User: A methionine near the C-terminus stands out in this site, with two binder helices gathered around it. The target is small, acid-soluble spore protein C from Bacillus subtilis, and the design is an 84-residue minibinder.

Target sequence: MAQQSRSRSNNNNDLLIPQAASAIEQMKLEIASEFGVQLGAETTSRANGSVGGEITKRLVRLAQQNMGGQFH

Starting binder: SSYMERLEKFAEKHRPTKEEIQSLIDMLTFILSQVKDPVLRRKVIKAISELENLDRDDVIGWFGILFEILDIVLEAIEEYAASQ

Computed backbone of the complex, before any changes:
């Protein structure tokens, strides 16, 4: 089973850290972590962009790299 | 009110830009040109429509759409790889 690789990023640490945080904040952390593992060293949201903006850029890059598209 | 000020700062920081929305639409439009599965194609079309009609102040809706698009991109990559 592939349980070890998928369930690890989903486990207890994320839930415990944002005890008071909304479910949306939890989901943002989980997405950022999963994309960071897949996309290498450029893992975190920050600086002059939002978490959603960073996710957007990485989704576009992921599609370009794996499907070879010519788009923004 | 300090509470309202903090809510406004959170929304402003996480509000999608028009450029981010358009980048996702362009990506999904390309994906639509590549994928053949009717269920996946409907998901792509729905996501494009949701982005076109997104209230940019609806930050929760924005992240919901991002989750949906994440799943779509992964499905599209799998279909594309299988077709090569």
């Amino acid at each position: 089973m592939a349980q070890q690789s998928r369930s690890r990023s989903n486990n207890n640490n994320d839930l415990l850290i944002p005890q008071a945080a909304s479910a949306i904040e939890q989901m943002k952390l989980e997405i950022a972590s999963e994309f960071g593992v897949q996309l290498g060293a450029e893992t975190t949201s920050r600086a002059n962009g939002s978490v959603g903006g960073e996710i957007t850029k990485r989704l576009v890059r992921l599609a370009q790299q794996n499907m070879g598209g010519q788009f923004h | 009110s300090s509470y309202m000020e903090r809510l406004e700062k959170f929304a402003e920081k996480h509000r999608p830009t028009k450029e981010e929305i358009q980048s996702l639409i362009d990506m999904l439009t390309f994906i639509l040109s590549q994928v053949k599965d009717p269920v996946l194609r409907r998901k792509v079309i729905k996501a494009i429509s949701e982005l076109e009609n997104l209230d940019r102040d609806d930050v929760i809706g924005w992240f919901g759409i991002l989750f949906e698009i994440l799943d779509i991109v992964l499905e599209a990559i799998e279909e594309y790889a299988a077709s090569q």

How do they fit together?

Advisor: The structures and binding outcomes here are all predictions from a modelled interface, not measurements. That methionine is target Met67, surrounded by binder Phe30, Ile31 and Gln34 from helix 2 and Ala76, Ile77 and Tyr80 from helix 4. Both helices also run along the target helix carrying Val51, Gly53 and Leu59.

User: Are the binder mutations Phe67Trp, Leu70Ser and Val73Leu together likely to strengthen binding?

Advisor: No, they are predicted to weaken it. All lie in helix 4, where Leu70 rests against target Leu59, Val73 meets target Leu62, and Phe67 has no steady partner. The variant cannot be placed reliably, so its contacts are unknown. Small, polar serine may leave a hydrophobic gap, though either larger side chain could also be responsible.

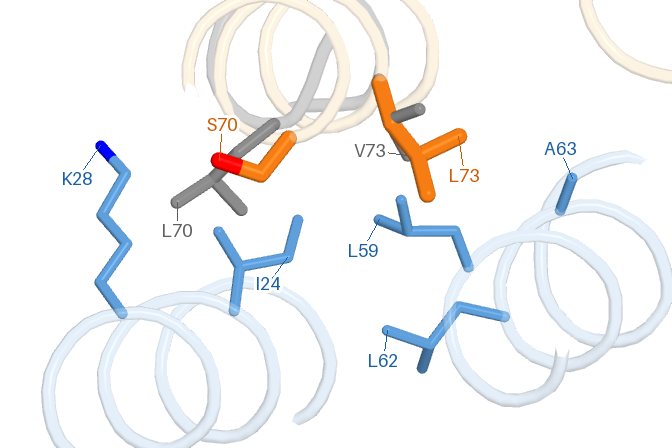
Val73Leu and Leu70Ser near target Ile24, Lys28, Leu59 and Leu62, with the old binder overlaid on the new pose, old side chains gray, new ones orange and target residues blue. Dashes in these pictures mark polar contacts in a single prediction; the text follows the consensus of the predictions, so the two can differ.

User: Does the Ile69Tyr variant lose affinity for the target?

Advisor: No, it gains slightly in predicted affinity and becomes the parent sequence. Either side chain at this helix 4 position only grazes target Leu59, so local contacts don't explain the gain. Elsewhere, binder Arg6 now hydrogen-bonds to the backbone of target Gly40, binder Phe10 meets target Gln38, and binder Lys13 forms a salt bridge with target Glu34. Helix 4 gives up some packing.

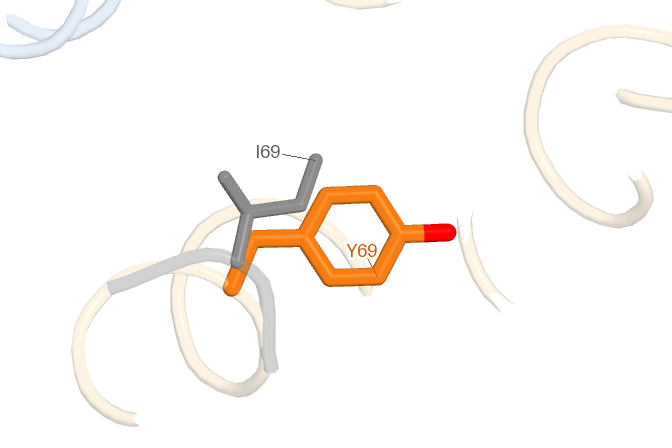
Ile69Tyr, with the old binder overlaid on the new pose.

User: Assume His14Asp, Leu70Met and Tyr80Lys are introduced. Is binding predicted to drop?

Advisor: Yes, it is predicted to drop sharply, with no dependable bound arrangement. In the parent sequence, His14 in helix 1 hydrogen-bonds to target Glu34, and Leu70 sits among target Ile24, Met27, Lys28 and Leu59. Binder Tyr80 lies against target Met67 and hydrogen-bonds to its backbone. Aspartate might repel the glutamate, and lysine lacks a ring to cover the methionine, but this round cannot separate the effects.

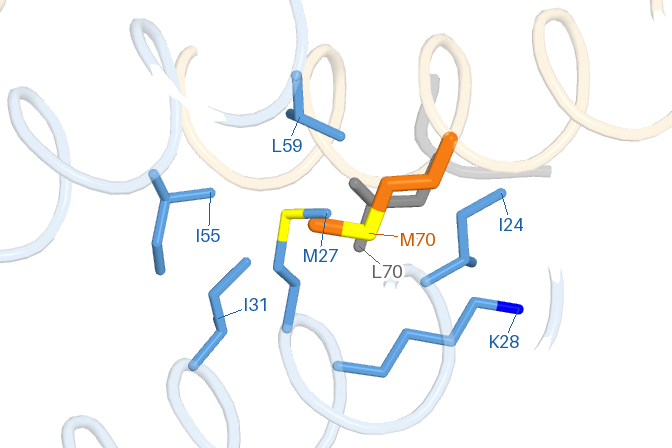
Leu70Met among target Ile24, Met27, Lys28 and Leu59.

User: Characterise the binding outcome of Glu20Asn with Asp26Asn.

Advisor: Predicted binding is severely impaired. Both sit in helix 2, where Glu20 lies against target Gly53 and Asp26 only brushes target Phe71 and His72. Each mutation replaces a negative charge with a neutral amide, and the variant has no trustworthy pose to show which matters.

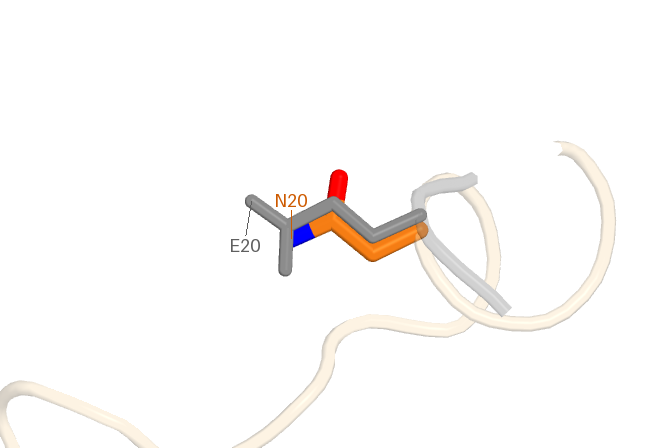
Glu20Asn, with the old binder superimposed on the new pose.

User: Are Leu66His, Asp71Tyr and Tyr80Trp likely to strengthen binding?

Advisor: No, they are expected to weaken it greatly, leaving the binder's placement uncertain. Along helix 4, Leu66 covers target Gly52, Asp71 forms a salt bridge with target Lys28, and Tyr80 holds target Met67. Histidine adds polarity, tyrosine removes the charge, and tryptophan trades a hydroxyl for bulk. Any of these could contribute.

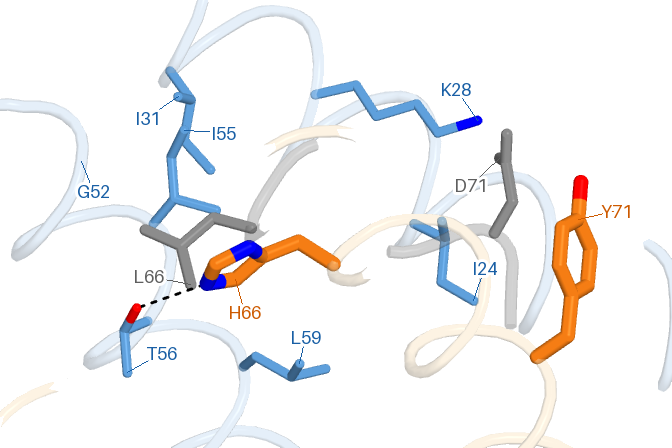
Leu66His and Asp71Tyr near target Lys28, Gly52, Ile55 and Leu59.

User: Does the variant with Glu20Asn alone lose affinity?

Advisor: Yes, much of the predicted affinity is lost, and no convincing pose remains. This mutation could therefore account for the earlier loss alongside Asp26Asn. Glutamate's length or charge seems important, although its modest contact with target Gly53 doesn't explain so large an effect.

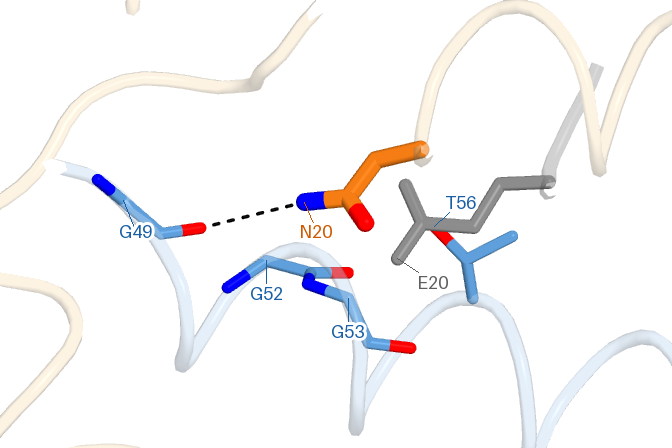
Glu20Asn beside target Gly49, Gly52, Gly53 and Thr56.

User: Suppose Tyr3Trp, Lys13Gln and Asp71Trp go in. Is binding predicted to drop?

Advisor: Yes, a steep drop is predicted, and the new contacts cannot be assigned. Tyr3 hardly reaches target Leu39, but Lys13 pairs with target Glu34 and hydrogen-bonds to the backbone of target Arg46, while Asp71 pairs with target Lys28. Neutral replacements cannot keep those salt bridges, a plausible cause that this round does not isolate.

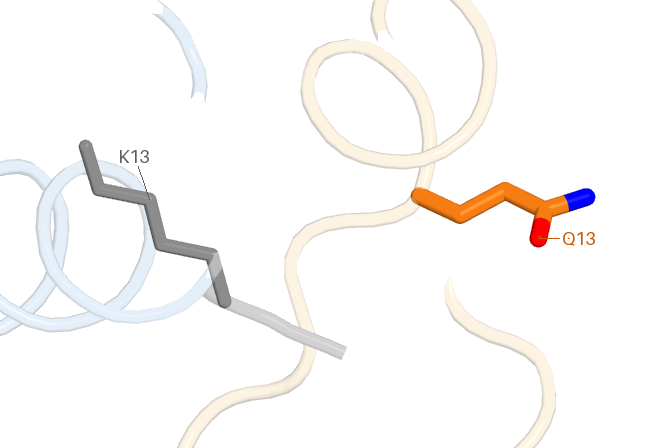
Lys13Gln, with the old binder laid over the new pose.

User: Characterise the binding outcome of Leu70Met by itself.

Advisor: Modelled binding is probably impaired, so the parent sequence stays. Methionine, also hydrophobic but more flexible, touches the same target residues as leucine: Ile24, Met27, Lys28 and Leu59. Elsewhere, helix 1 gains packing against target Leu39, but binder Arg6 loses its hydrogen bond and binder Phe63 leaves target Val51 and Gly52. Any cost may come from these indirect shifts.

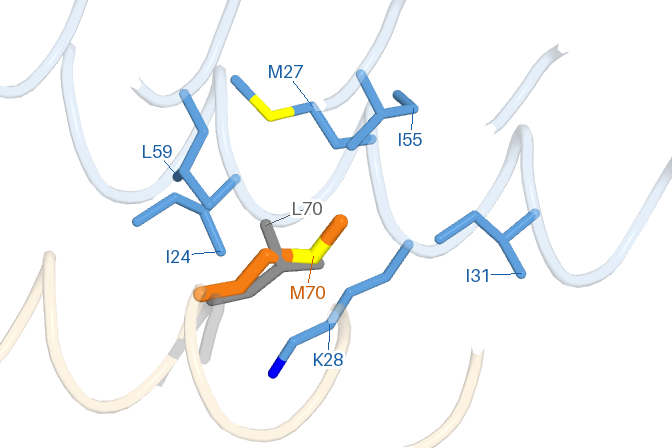
Leu70Met with target Ile24, Met27, Lys28, Ile31, Ile55 and Leu59.

User: Is Leu70Met with Asp26Asn likely to strengthen binding?

Advisor: No, the pair is predicted to be about neutral, and it is not carried forward. Met70 keeps leucine's partners, while Asn26 settles against target His72 and hydrogen-bonds to its backbone. Unlike aspartate, asparagine has a side chain that can donate such a bond. Comparison with the previous round suggests that it may offset a cost of Met70.

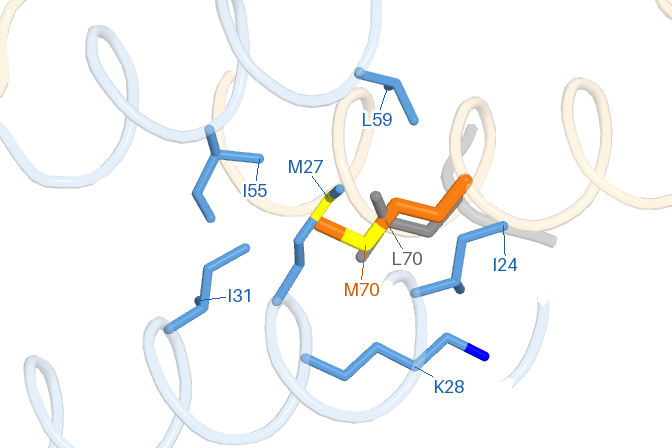
Leu70Met surrounded by target Ile24, Met27, Lys28 and Leu59.

User: Does the variant with Arg6Asn and Ile77Phe lose affinity?

Advisor: Yes, computed affinity falls heavily, and no reliable complex emerges. In the parent sequence, Arg6 reaches the backbone of target Gly40, and Ile77 in helix 4 nestles among target Ala20, Leu62, Asn66 and Met67. Asparagine may be too short for the first role, or a rigid ring too bulky for the second.

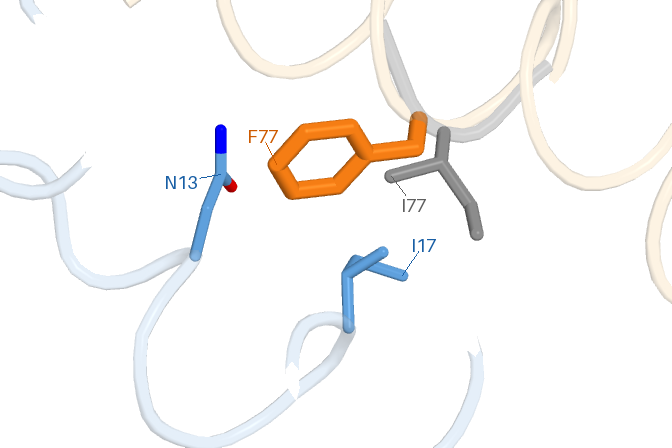
Ile77Phe near target Asn13 and Ile17, with the old binder overlaid on the new pose.

User: Assume Asp26Asn, Phe30Tyr and Tyr69Leu are introduced. Is binding predicted to drop?

Advisor: No, it is predicted to rise, and this becomes the parent sequence. Phe30 lies against target Met67, Gly69 and Phe71. Tyr30 keeps only the methionine contact but adds a hydrogen bond to that residue's backbone. Asn26 has no steady partner here, and Leu69, like tyrosine, just skims target Leu59. Binder Trp62 regains target Gly52, while binder Arg6 loses its hydrogen bond. The new hydroxyl at position 30 is an appealing explanation, but no variant isolates it.

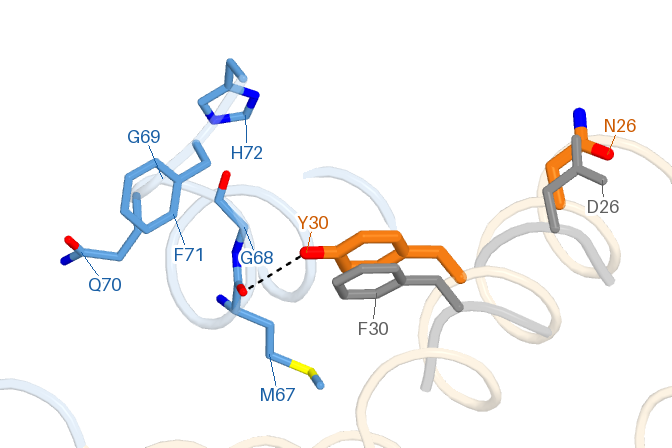
Phe30Tyr and Asp26Asn beside target Met67, Gly69, Phe71 and His72.

User: Characterise the binding outcome of Glu20His, Met27Asn and Leu74Phe.

Advisor: Predicted binding is greatly impaired, with no credible placement. Before the change, Glu20 meets target Gly53, binder Met27 in helix 2 covers target Leu59, Val60 and Ala63, and Leu74 in helix 4 meets target Ala20 and Ala21. Position 20 already looks sensitive, asparagine poorly matches a hydrophobic patch, and phenylalanine may crowd the alanines. The cause could be shared.

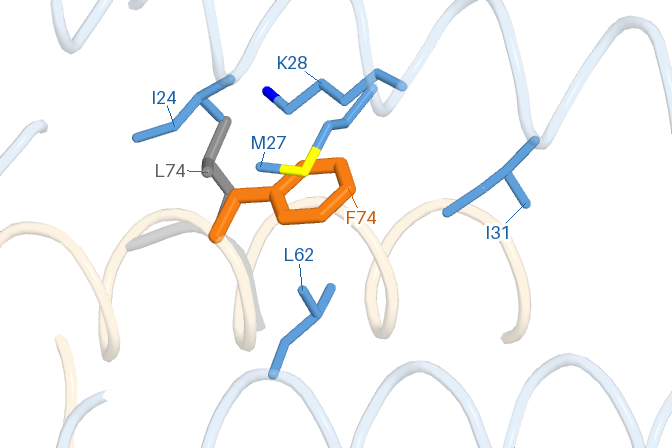
Leu74Phe near target Ile24, Met27, Lys28 and Leu62, with the old binder superimposed on the new pose.

User: Are Leu69Ile and Leu70Met likely to strengthen binding?

Advisor: Yes, stronger binding is predicted, and both join the parent sequence. Position 69 returns to its starting isoleucine, still scarcely touching target Leu59, and Met70 keeps leucine's neighbours. Binder His14 gains a hydrogen bond to the backbone of target Val51, while binder Leu66 leaves target Gly52. The local contacts don't explain the gain. Since Leu70Met alone is probably unfavourable in the earlier parent sequence, its effect may depend on the surrounding residues.

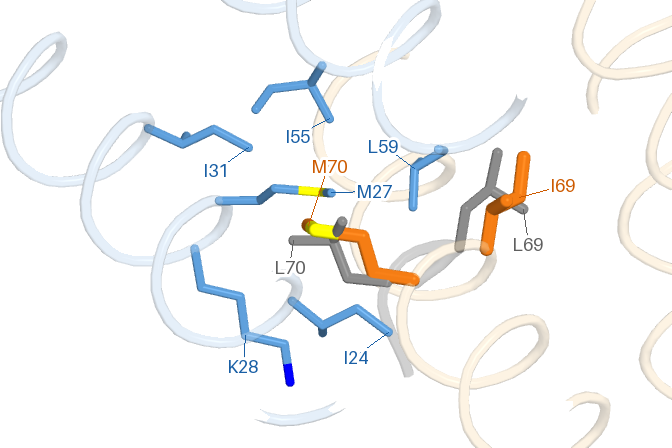
Leu70Met and Leu69Ile near target Ile24, Met27, Lys28 and Leu59.

User: Does the Leu74Met variant lose affinity?

Advisor: Yes, predicted affinity falls, so Leu74 stays. Leucine contacts target Ala20, Ala21 and Ile24, and methionine keeps these while also reaching target Ile17. Longer reach need not mean better fit: branched leucine may suit this surface while giving up less flexibility on binding.

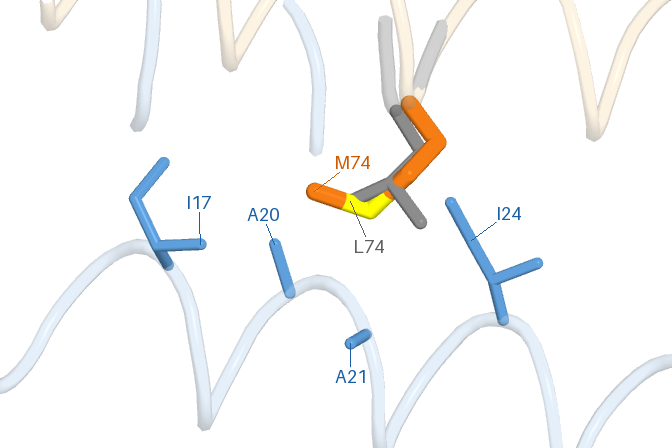
Leu74Met beside target Ile17, Ala20, Ala21 and Ile24.

User: Which design comes out best overall?

Advisor: The one carrying Asp26Asn, Phe30Tyr and Leu70Met relative to the start. Its predicted binding is far better than the starting binder's, with moderate confidence in the interface.

Final binder: SSYMERLEKFAEKHRPTKEEIQSLINMLTYILSQVKDPVLRRKVIKAISELENLDRDDVIGWFGILFEIMDIVLEAIEEYAASQ

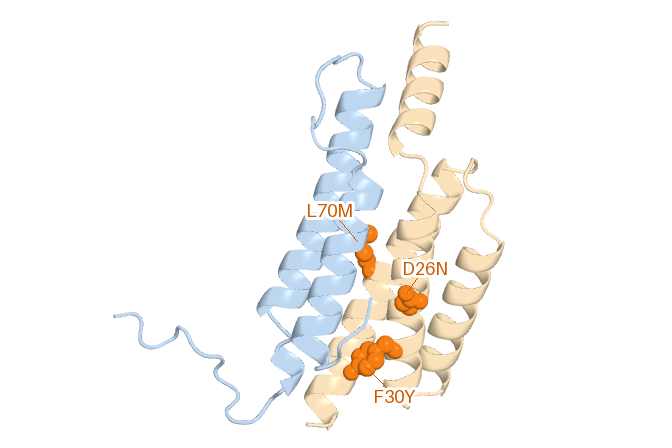
The whole final complex, with the target pale blue, the binder pale orange and side chains that differ from the start as orange spheres.

User: What does this target want from a binder?

Advisor: The predictions favour a hydrophobic core edged with polar contacts. In the core, binder Met27 covers target Leu59 and Val60, and binder Phe63 and Phe67 lie against target Ile31. Binder positions 74 and 77 suit branched leucine and isoleucine, while position 70 takes leucine or methionine depending on context.

Around target Met67, they favour binder Tyr30 and Tyr80, which combine aromatic packing with hydrogen bonds to the target backbone. Binder Asn26 can reach target His72 nearby. Elsewhere they favour keeping binder Lys13 and His14 opposite target Glu34, binder Asp71 opposite target Lys28, and binder Glu20 against target Gly53.

The clearest mutations to avoid are Glu20Asn and Leu74Met, each predicted to weaken binding on its own. Polar residues in the core, larger rings at snug positions and lost salt bridges also look unfavourable, though that evidence comes only from combined mutations.